Target, ester cyclase from Ignavibacteria bacterium: MKAGKVVEEFLTAIENNNFTKADNFLSKDFKAVGLGPDPLNSDEFLGAHLALNKGLPDFRFNFKITEDRADRVYLKVKITGTHKNTIPSPAPGIKAIPATNKSVVMPEEPVEITVKDNKITKLKLVHVDGGGLMGLMKQLGVELPAEVTH

Starting antibody Fv, with heavy (HC) and light (LC) chains each numbered sequentially: VH: EVQLVESGPALVKPTQTLTLTCSFSGFSLSTSGVYVSWIRQPPGKALEWLALISLAESSNYITYSSSLKTRLTISKDTSKSQVVLTMTNMDPVDTATYYCARVPPKEFTGTQWFDLWGRGTLVTVSS VL: QPVLTQPPSASGTPGQRVTISCSGSSSNIEVYSVSWYQQVPGTAPKLLIYGNKNRASGVPDRFSGSKSATSASLAISGLQSEDEADYYCAARDDSGDNPAVFGGGTKLTVL

Backbone model:
């Protein structure tokens, strides 16, 4: 399976709330970087997306693959969704976030994904102004603590 | 050499205020920071979370147990590498070993886990 | 009813595999990750598992964690006498507004 197809099926599985399928695309040593000060393992990354999908049931990556190399996929995401349900707490010291009914339209965010043996081993979110968890929470009117920002 | 050490009185009378200090060393206080929590354990019983405070210099985030929040105050003095917990109106049911513990920061989850624990300090509340 | 339910005790013989369950709900384990702690009597708790399945530094690989829906499980393979301890699960619970609820604990006896 080509690396770009692995990435496409992984992201589509998340959008469809099929986290068992999504987890099967991740290696045991998977790390997601660029989302905060520390890397996330597979359970933390997928748990965060489960939380977002619960709060934004129409959550979409709107991804576009820009380059598909043998072991590296470059793509852009433009996350959209509507905050119709409670979002589970996104950080220690912050409560779960009741529905605001606000629409989220994130800026386009570059993502780099490393694929080995049909498993994703690393996902890197490249920082852009207004991106990331802080940008999403700001659109919902929520301030995050300094501990979880970069 | 990463350490957390609790200190405070071993014996407190009912109605008195308990003051506990957590002295920490050997870990960096970056801009992302870490958190310290207090957790207690009555003899022979389960662990109970009490409070959390951010150690980041730019943050004053504090969270208390909802059932105990009217009795608890947590503060920090990062220049002394200390966190202080105050609990008012002590009662014999508050007899427990009190622990401070480190909580690493994690984005996208409100989950706390306690990756480093102090040895604990037993506080007996007796008339 | 306890927020996170663990069996009060478990037992096994050296070399066996033992599992300890932690039952929660949609307000906790379903949406928040689970951590597990070992407490040898007279000592402070020690982190074993965080993020449902990641072993803390220095924890032998015979300890493993998993989560399915609203339940979590700690498994200990190759049981050894030093594994005799109390074991606690923990997770955030939104229904009680409690960022770290502990289970009631499981006393593991090695026979």
């Amino acid at each position: 399976m080509k690396a770009g197809k692995v990435v496409e099926e992984f992201l589509t599985a998340i959008e469809n709330n099929n986290f068992t399928k999504a987890d099967n695309f991740l290696s045991k040593d998977f790390k997601a970087v660029g989302l905060g000060p520390d890397p996330l393992n597979s359970d933390e990354f997928l748990g965060a997306h489960l939380a977002l999908n619960k709060g934004l049931p129409d959550f979409r990556f709107n991804f576009k693959i820009t380059e598909d190399r043998a072991d590296r996929v470059y793509l852009k995401v433009k996350i959209t969704g509507t905050h119709k349900n409670t979002i589970p707490s996104p950080a220690p010291g912050i409560k779960a976030i009741p529905a605001t009914n606000k629409s989220v339209v994130m800026p386009e965010e570059p993502v780099e994904i490393t694929v080995k043996d049909n498993k994703i081993t690393k996902l890197k979110l490249v920082h852009v102004d207004g991106g990331g968890l802080m940008g999403l929470m700001k659109q919902l009117g929520v301030e995050l603590p300094a501990e979880v920002t970069h | 050499e990463v350490q957390l050490v609790e200190s405070g009185p071993a014996l407190v009378k009912p109605t008195q205020t308990l003051t506990l200090t957590c002295s920490f060393s050997g870990f960096s206080l970056s801009t992302s920071g870490v958190y310290v929590s207090w957790i207690r354990q009555p003899p022979g019983k389960a662990l109970e979370w009490l409070a959390l405070i951010s150690l980041a210099e730019s943050s004053n985030y504090i969270t208390y147990s909802s059932s105990l929040k009217t009795r608890l105050t947590i503060s920090k003095d990062t220049s002394k590498s200390q966190v202080v917990l105050t609990m008012t109106n002590m009662d014999p049911v508050d007899t427990a070993t009190y622990y401070c513990a480190r909580v690493p920061p994690k984005e996208f989850t409100g989950t706390q886990w306690f990756d480093l624990w102090g040895r604990g300090t037993l506080v007996t509340v007796s008339s | 009813q306890p927020v996170l339910t663990q069996p009060p005790s478990a037992s096994g013989t050296p070399g066996q595999r033992v599992t300890i369950s932690c039952s929660g709900s949609s307000s906790n384990i379903e949406v928040y990750s689970v951590s597990w702690y070992q407490q040898v009597p007279g000592t402070a708790p020690k982190l074993l598992i965080y993020g449902n399945k990641n072993r803390a530094s220095g924890v032998p690989d015979r300890f493993s964690g998993s989560k399915s829906a609203t339940s979590a499980s700690l498994a200990i393979s190759g049981l050894q006498s030093e594994d005799e301890a109390d074991y606690y699960c923990a997770a955030r619970d939104d229904s009680g507004d409690n960022p770290a609820v502990f289970g009631g604990g499981t006393k593991l006896t090695v026979l």

All structures and binding effects here are computed rather than measured.

## Variant 1

Q: What does LC K53R/N98D do to predicted affinity?

A: It raises it greatly, making this variant the parent, the design on which the next is built. LC R53 keeps lysine's hydrogen bond to target S42 and salt bridge to target D43, and also bridges to target D23. Arginine's broad charged group may suit this pair of acids, though it is not tested alone. LC position 98 has no steady contact before or after.

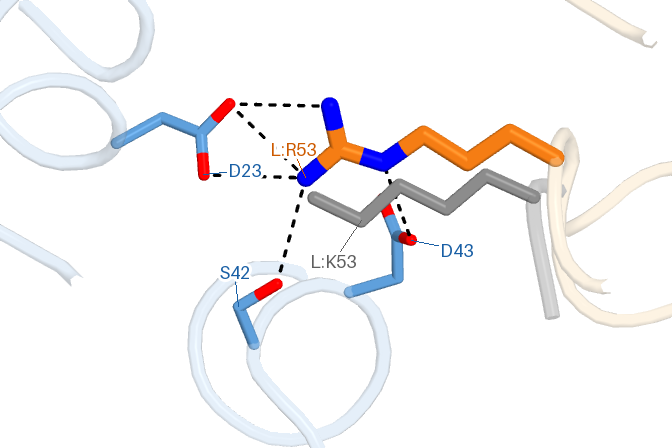
LC K53R, old side chain gray and new orange, with target D23, S42 and D43 in blue. The close-ups each come from a single predicted structure, whose polar contacts are dashed; the text follows the consensus of the predictions, so the two can differ.

## Variant 2

Q: What is the expected effect of HC Y35F with LC V31I/R92M/D97G?

A: Binding is expected to diminish sharply, so the parent stays. The original residues touch target K54, E147 and the loop from P88 to K95, where LC D97 forms a salt bridge. The variant cannot be placed reliably on the target, so contacts cannot explain the loss.

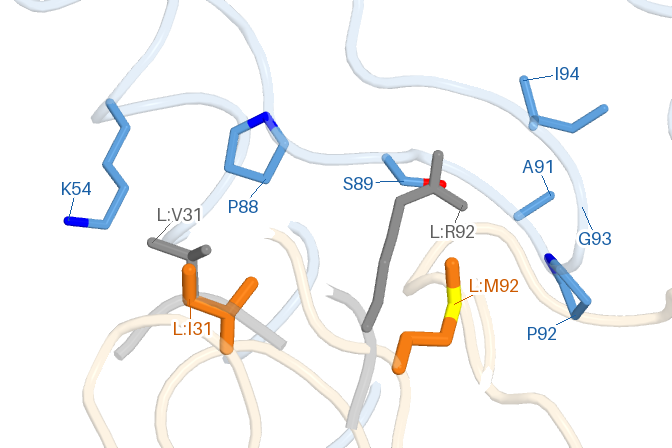
LC R92M/V31I with target K54, P88, S89 and I94.

## Variant 3

Q: Does predicted binding get worse or better with HC S32R/Y35F/S54N/E107I?

A: Better, most likely, and all four substitutions carry forward. Where serine had no steady contact, HC R32 forms a salt bridge with target D38 and a hydrogen bond to the target's E147 backbone. HC F35 adds packing against target P145, and HC N54 preserves a hydrogen bond to target E147. HC I107 trades target G36 and P37 for L133 while keeping V148, plausibly a good setting for a nonpolar side chain.

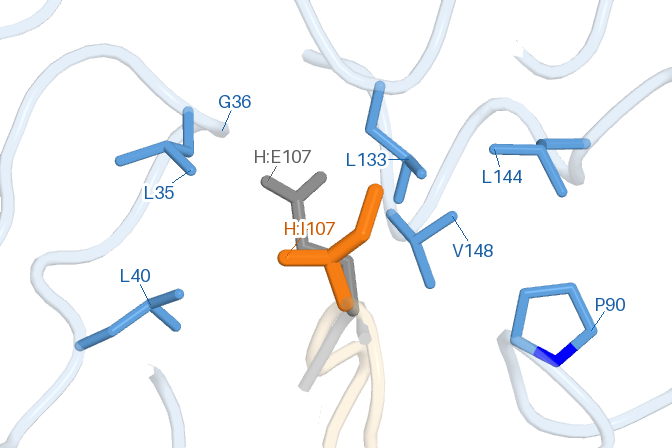
HC E107I with target G36, L133, L144 and V148.

## Variant 4

Q: In the model, does LC V31I/R92L tighten or loosen the complex?

A: Neither to any real extent, and the parent is kept. LC I31 holds target K54 but lets go of P88, while LC L92 only grazes target S89, against which arginine rested. New packing elsewhere, including HC F35 against target V148, may offset these losses.

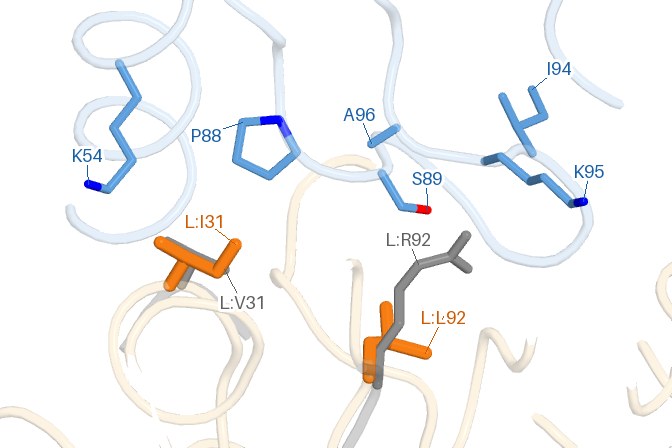
LC V31I/R92L with target K54, P88 and S89.

## Variant 5

Q: If we introduce HC R32K with LC G51K, should we expect improvement?

A: No, expect a steep decline, leaving the parent in place. HC K32 lies against target E147 but lacks arginine's hydrogen bond there and its salt bridge to target D38. LC K51 gains a salt bridge to target E44, where glycine only brushed D43. Losing arginine's bonds may outweigh that gain, or LC position 51 may tolerate a side chain poorly.

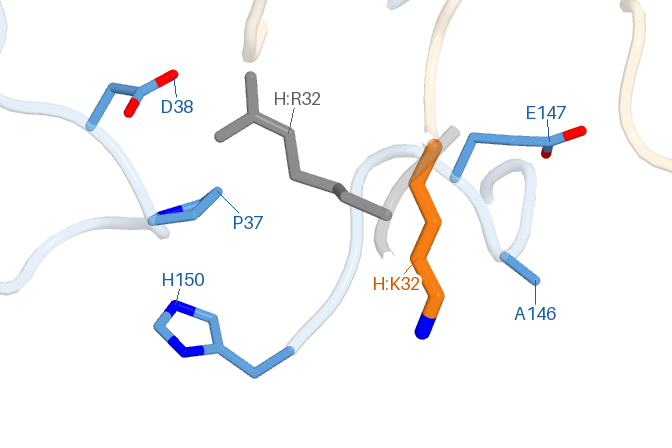
HC R32K with target P37, D38 and E147.

## Variant 6

Q: What does LC V31I/N52S do to computed affinity?

A: It raises it, giving a new parent. LC S52 hydrogen-bonds to target D43, which asparagine scarcely touched, and LC I31 exchanges target P88 for L50 while keeping K54. Since LC V31I also appears in the neutral variant 4, serine is a tempting explanation, but neither variant isolates a substitution.

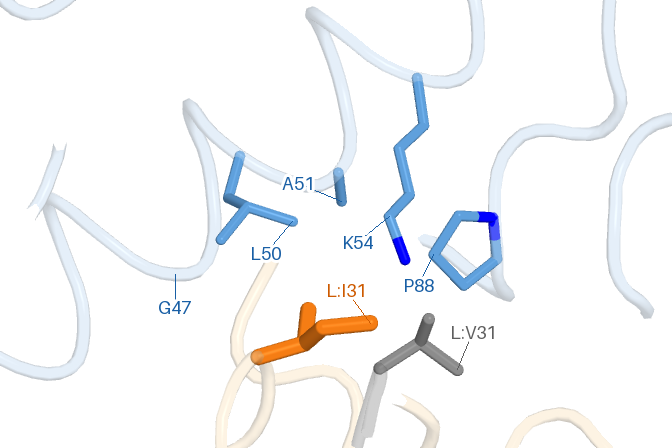
LC V31I with target L50, K54 and P88.

## Variant 7

Q: How is HC R32Y/F108L/Q112Y with LC S33I expected to affect binding?

A: It is expected to weaken it greatly, and the parent stands. HC Y32 loses all of arginine's contacts, including the salt bridge to target D38. HC L108 keeps its backbone bond to target P90 and gains L35, but no longer reaches target L52 or M137. New contacts from HC Y112 to target P92 and G93, and from LC I33 to target D43 and E44, apparently cannot compensate.

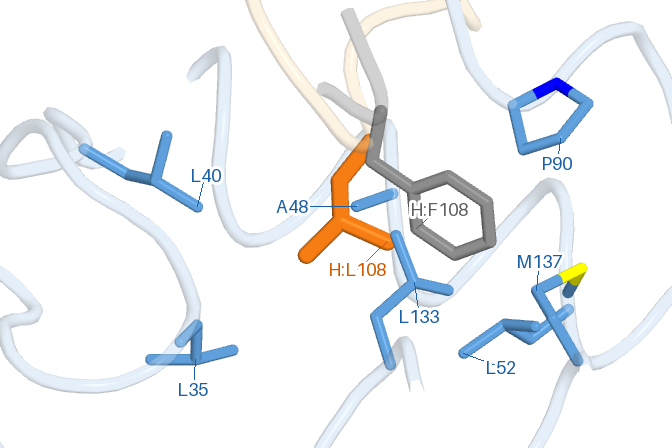
HC F108L with target L35, A48, L52, P90, L133 and M137.

## Variant 8

Q: Is modelled binding worse or better with LC R92Q/D94Y/D97G/P99E?

A: Most likely better, and this becomes the parent. Both aspartates made only glancing contact. Now LC Y94 packs against target P88 and A96, and LC G97 forms a backbone hydrogen bond with target A96. An aromatic ring and a flexible glycine may fit this proline-rich loop more closely. LC Q92 and LC E99 have no steady contact, while LC E30 gains a salt bridge to target K54.

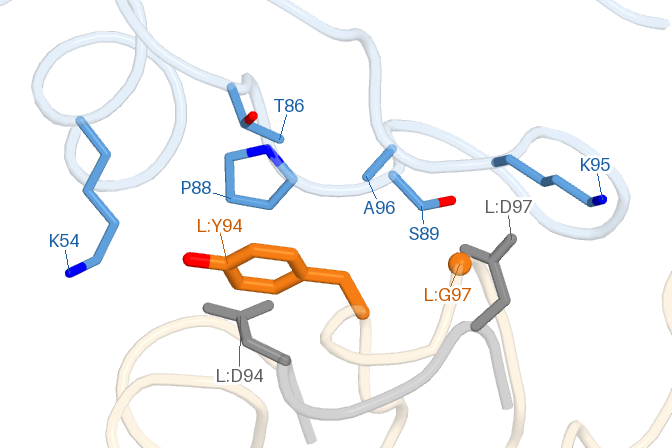
LC D94Y/D97G with target P88, K95 and A96, the old binder laid onto the new pose.

## Variant 9

Q: Should we expect HC R32Q/I107L with LC Y32T/N54Q to improve the binder?

A: No, a large decline is predicted, so none is kept. HC Q32 gives up the salt bridge to target D38, and LC T32 loses tyrosine's hydrogen bond to the target's S89 backbone. HC L107 adds packing with target P37 and M134, as LC Q54 does with target N41, but the lost polar bonds may matter more.

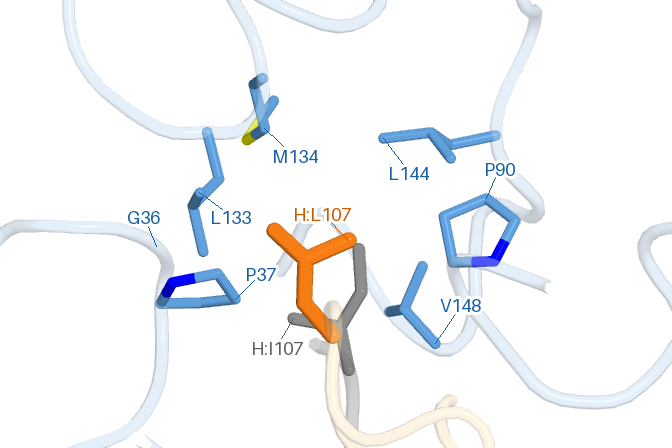
HC I107L with target P37, M134, L144 and V148.

## Variant 10

Q: Does HC G33N with LC S52D tighten or loosen the modelled complex?

A: It loosens it considerably, and the parent remains. LC D52 loses serine's hydrogen bond and packing with target D43, plausibly because the two acids repel. HC N33 makes fuller contact with target E147 than glycine did, though replacing glycine could also strain its loop.

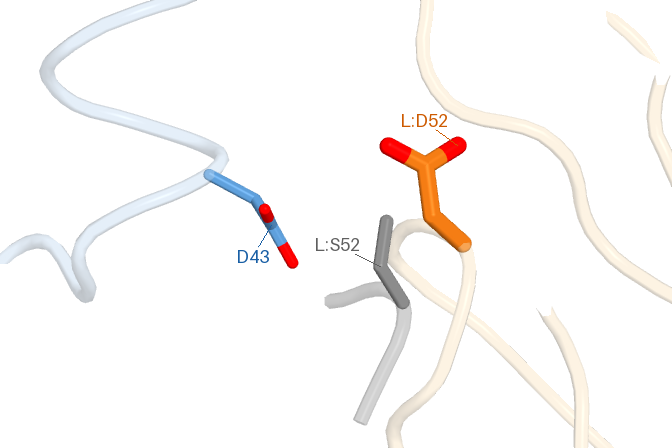
LC S52D with target D43.

## Variant 11

Q: What happens to predicted affinity with HC G33V/A56L/F108L and LC S33N?

A: It falls sharply, so the parent is retained. HC V33 rests against target E147, but HC positions 54 and 56 lose their hydrogen bonds to it, suggesting that added bulk disturbs this site. HC L108 adds contacts with target L35 and L40, and LC N33 bonds to the target's E44 backbone, without rescuing the variant.

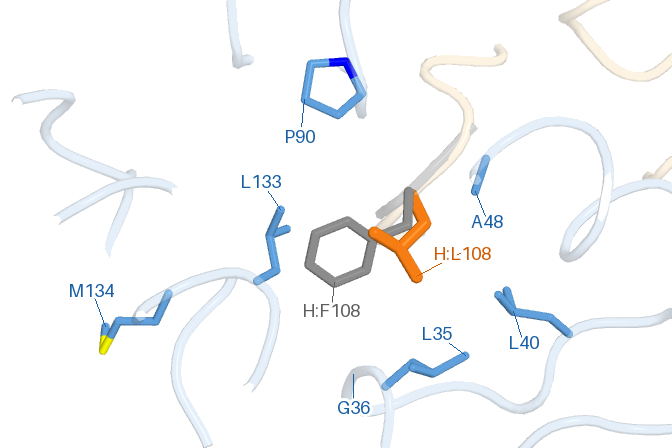
HC F108L with target L35, L40, P90 and L133.

## Variant 12

Q: What effect is expected from HC R32D/K106S/T109V with LC Y32K?

A: Much weaker binding is expected, and the variant is dropped. HC D32 and HC S106 forfeit the salt bridges to target D38 and E44, respectively. Removing positive charge from this acidic stretch is a likely cause. HC V109 keeps target A48 but loses G47, while LC K32 preserves the bond to the target's S89 backbone.

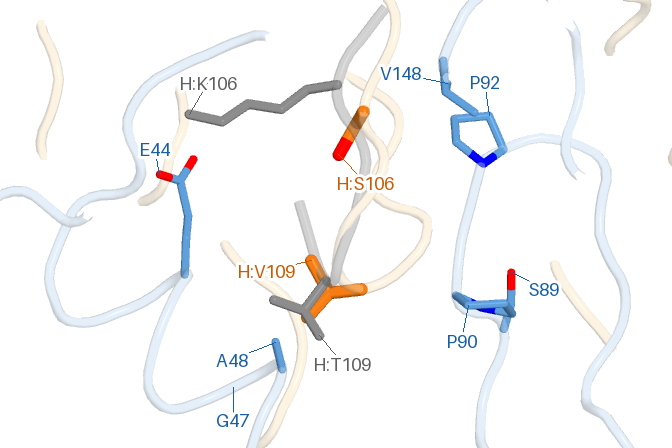
HC K106S/T109V with target E44, G47, A48 and P92.

## Variant 13

Q: Does computed binding get worse or better with HC N54E and LC S33N?

A: Much worse, most likely, so the parent holds. HC E54 loses asparagine's hydrogen bond and packing with target E147, perhaps through charge repulsion, and the salt bridge from HC R32 to target D38 also goes. LC N33 packs against target D43 and E44, which serine only skimmed.

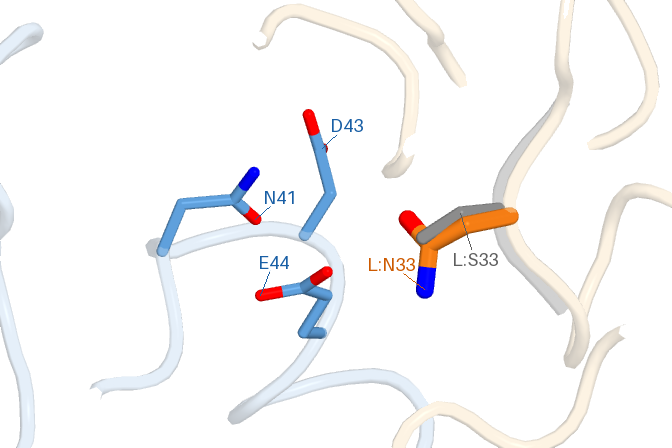
LC S33N with target N41, D43 and E44.

## Variant 14

Q: In the model, does HC F35E with LC S52R tighten or loosen the complex?

A: It loosens it greatly, and neither is adopted. In the parent, HC F35 lies against target P92, P145, E147 and V148, and LC S52 bonds to target D43. An acid probably suits the ring's site poorly, but with no dependable structure for the variant, this remains conjecture.

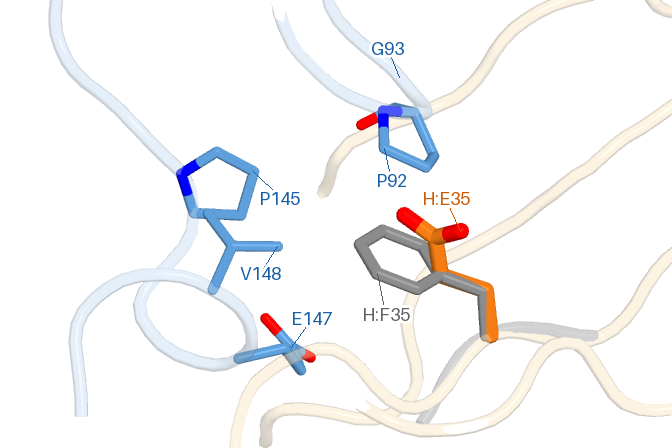
HC F35E laid onto the parent's pose, with target P92, P145, E147 and V148.

## Variant 15

Q: If we introduce HC V34T/N54Q/Y61K with LC S33N, should binding improve?

A: No, expect a large decline, and the parent is unchanged. HC Q54 loses the hydrogen bond to target E147 despite being neutral, so length may matter here as well as charge. HC K61 keeps target G93 and I94 but loses L144 and P145. HC T34 lacks valine's faint contact with target E147, and LC N33 again meets target D43 and E44.

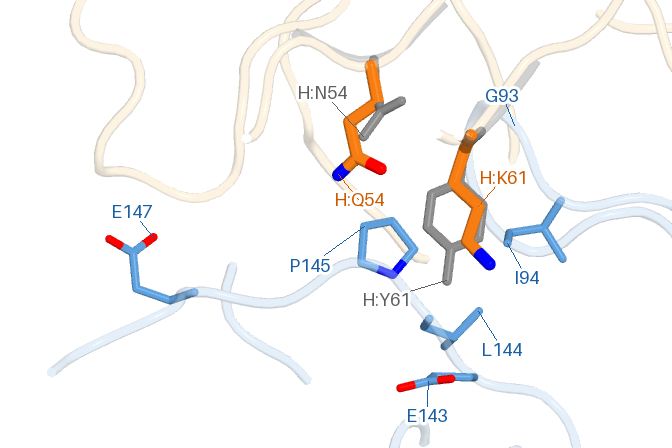
HC N54Q/Y61K with target G93, I94, L144, P145 and E147.

## What the target wants

The best predicted design is variant 8, which includes the substitutions of variants 1, 3 and 6: VH: EVQLVESGPALVKPTQTLTLTCSFSGFSLSTRGVFVSWIRQPPGKALEWLALINLAESSNYITYSSSLKTRLTISKDTSKSQVVLTMTNMDPVDTATYYCARVPPKIFTGTQWFDLWGRGTLVTVSS VL: QPVLTQPPSASGTPGQRVTISCSGSSSNIEIYSVSWYQQVPGTAPKLLIYGSRNRASGVPDRFSGSKSATSASLAISGLQSEDEADYYCAAQDYSGGDEAVFGGGTKLTVL

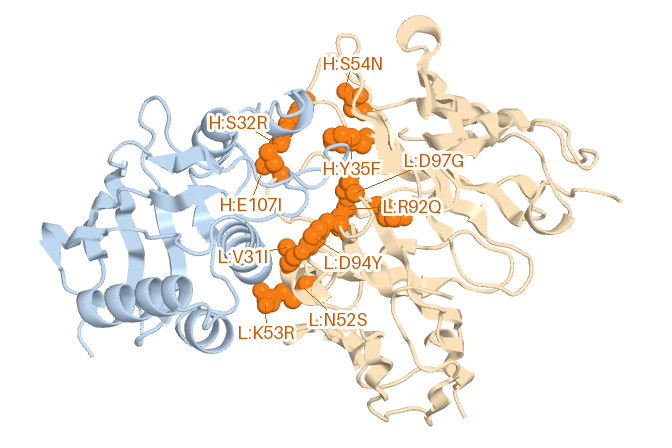
The final complex, target pale blue and binder pale orange, with side chains that differ from the start as orange spheres.

This design is predicted to bind far better than the start. Because substitutions always come in groups, the preferences at single positions are inferences.

Along the target's acidic stretch, the predictions favor positive charge: HC R32 for target D38, HC K106 for target E44, and LC R53 near target S42 and D43, beside a small hydrogen-bonding LC S52. Around target E147, they favor a short polar HC N54 with small neighbors, HC G33 and HC A56.

Against the target's proline-rich loops, they favor aromatic rings at HC F35, HC Y61, LC Y32 and LC Y94, with LC G97 supplying a backbone bond. Nonpolar HC I107 and HC F108 cover target L144, V148 and L133.

The predictions argue against replacing HC R32, even with lysine, placing acids opposite target D38, D43 or E147, and crowding E147 with longer side chains. Extra packing is not expected to make up for lost salt bridges and hydrogen bonds at these sites.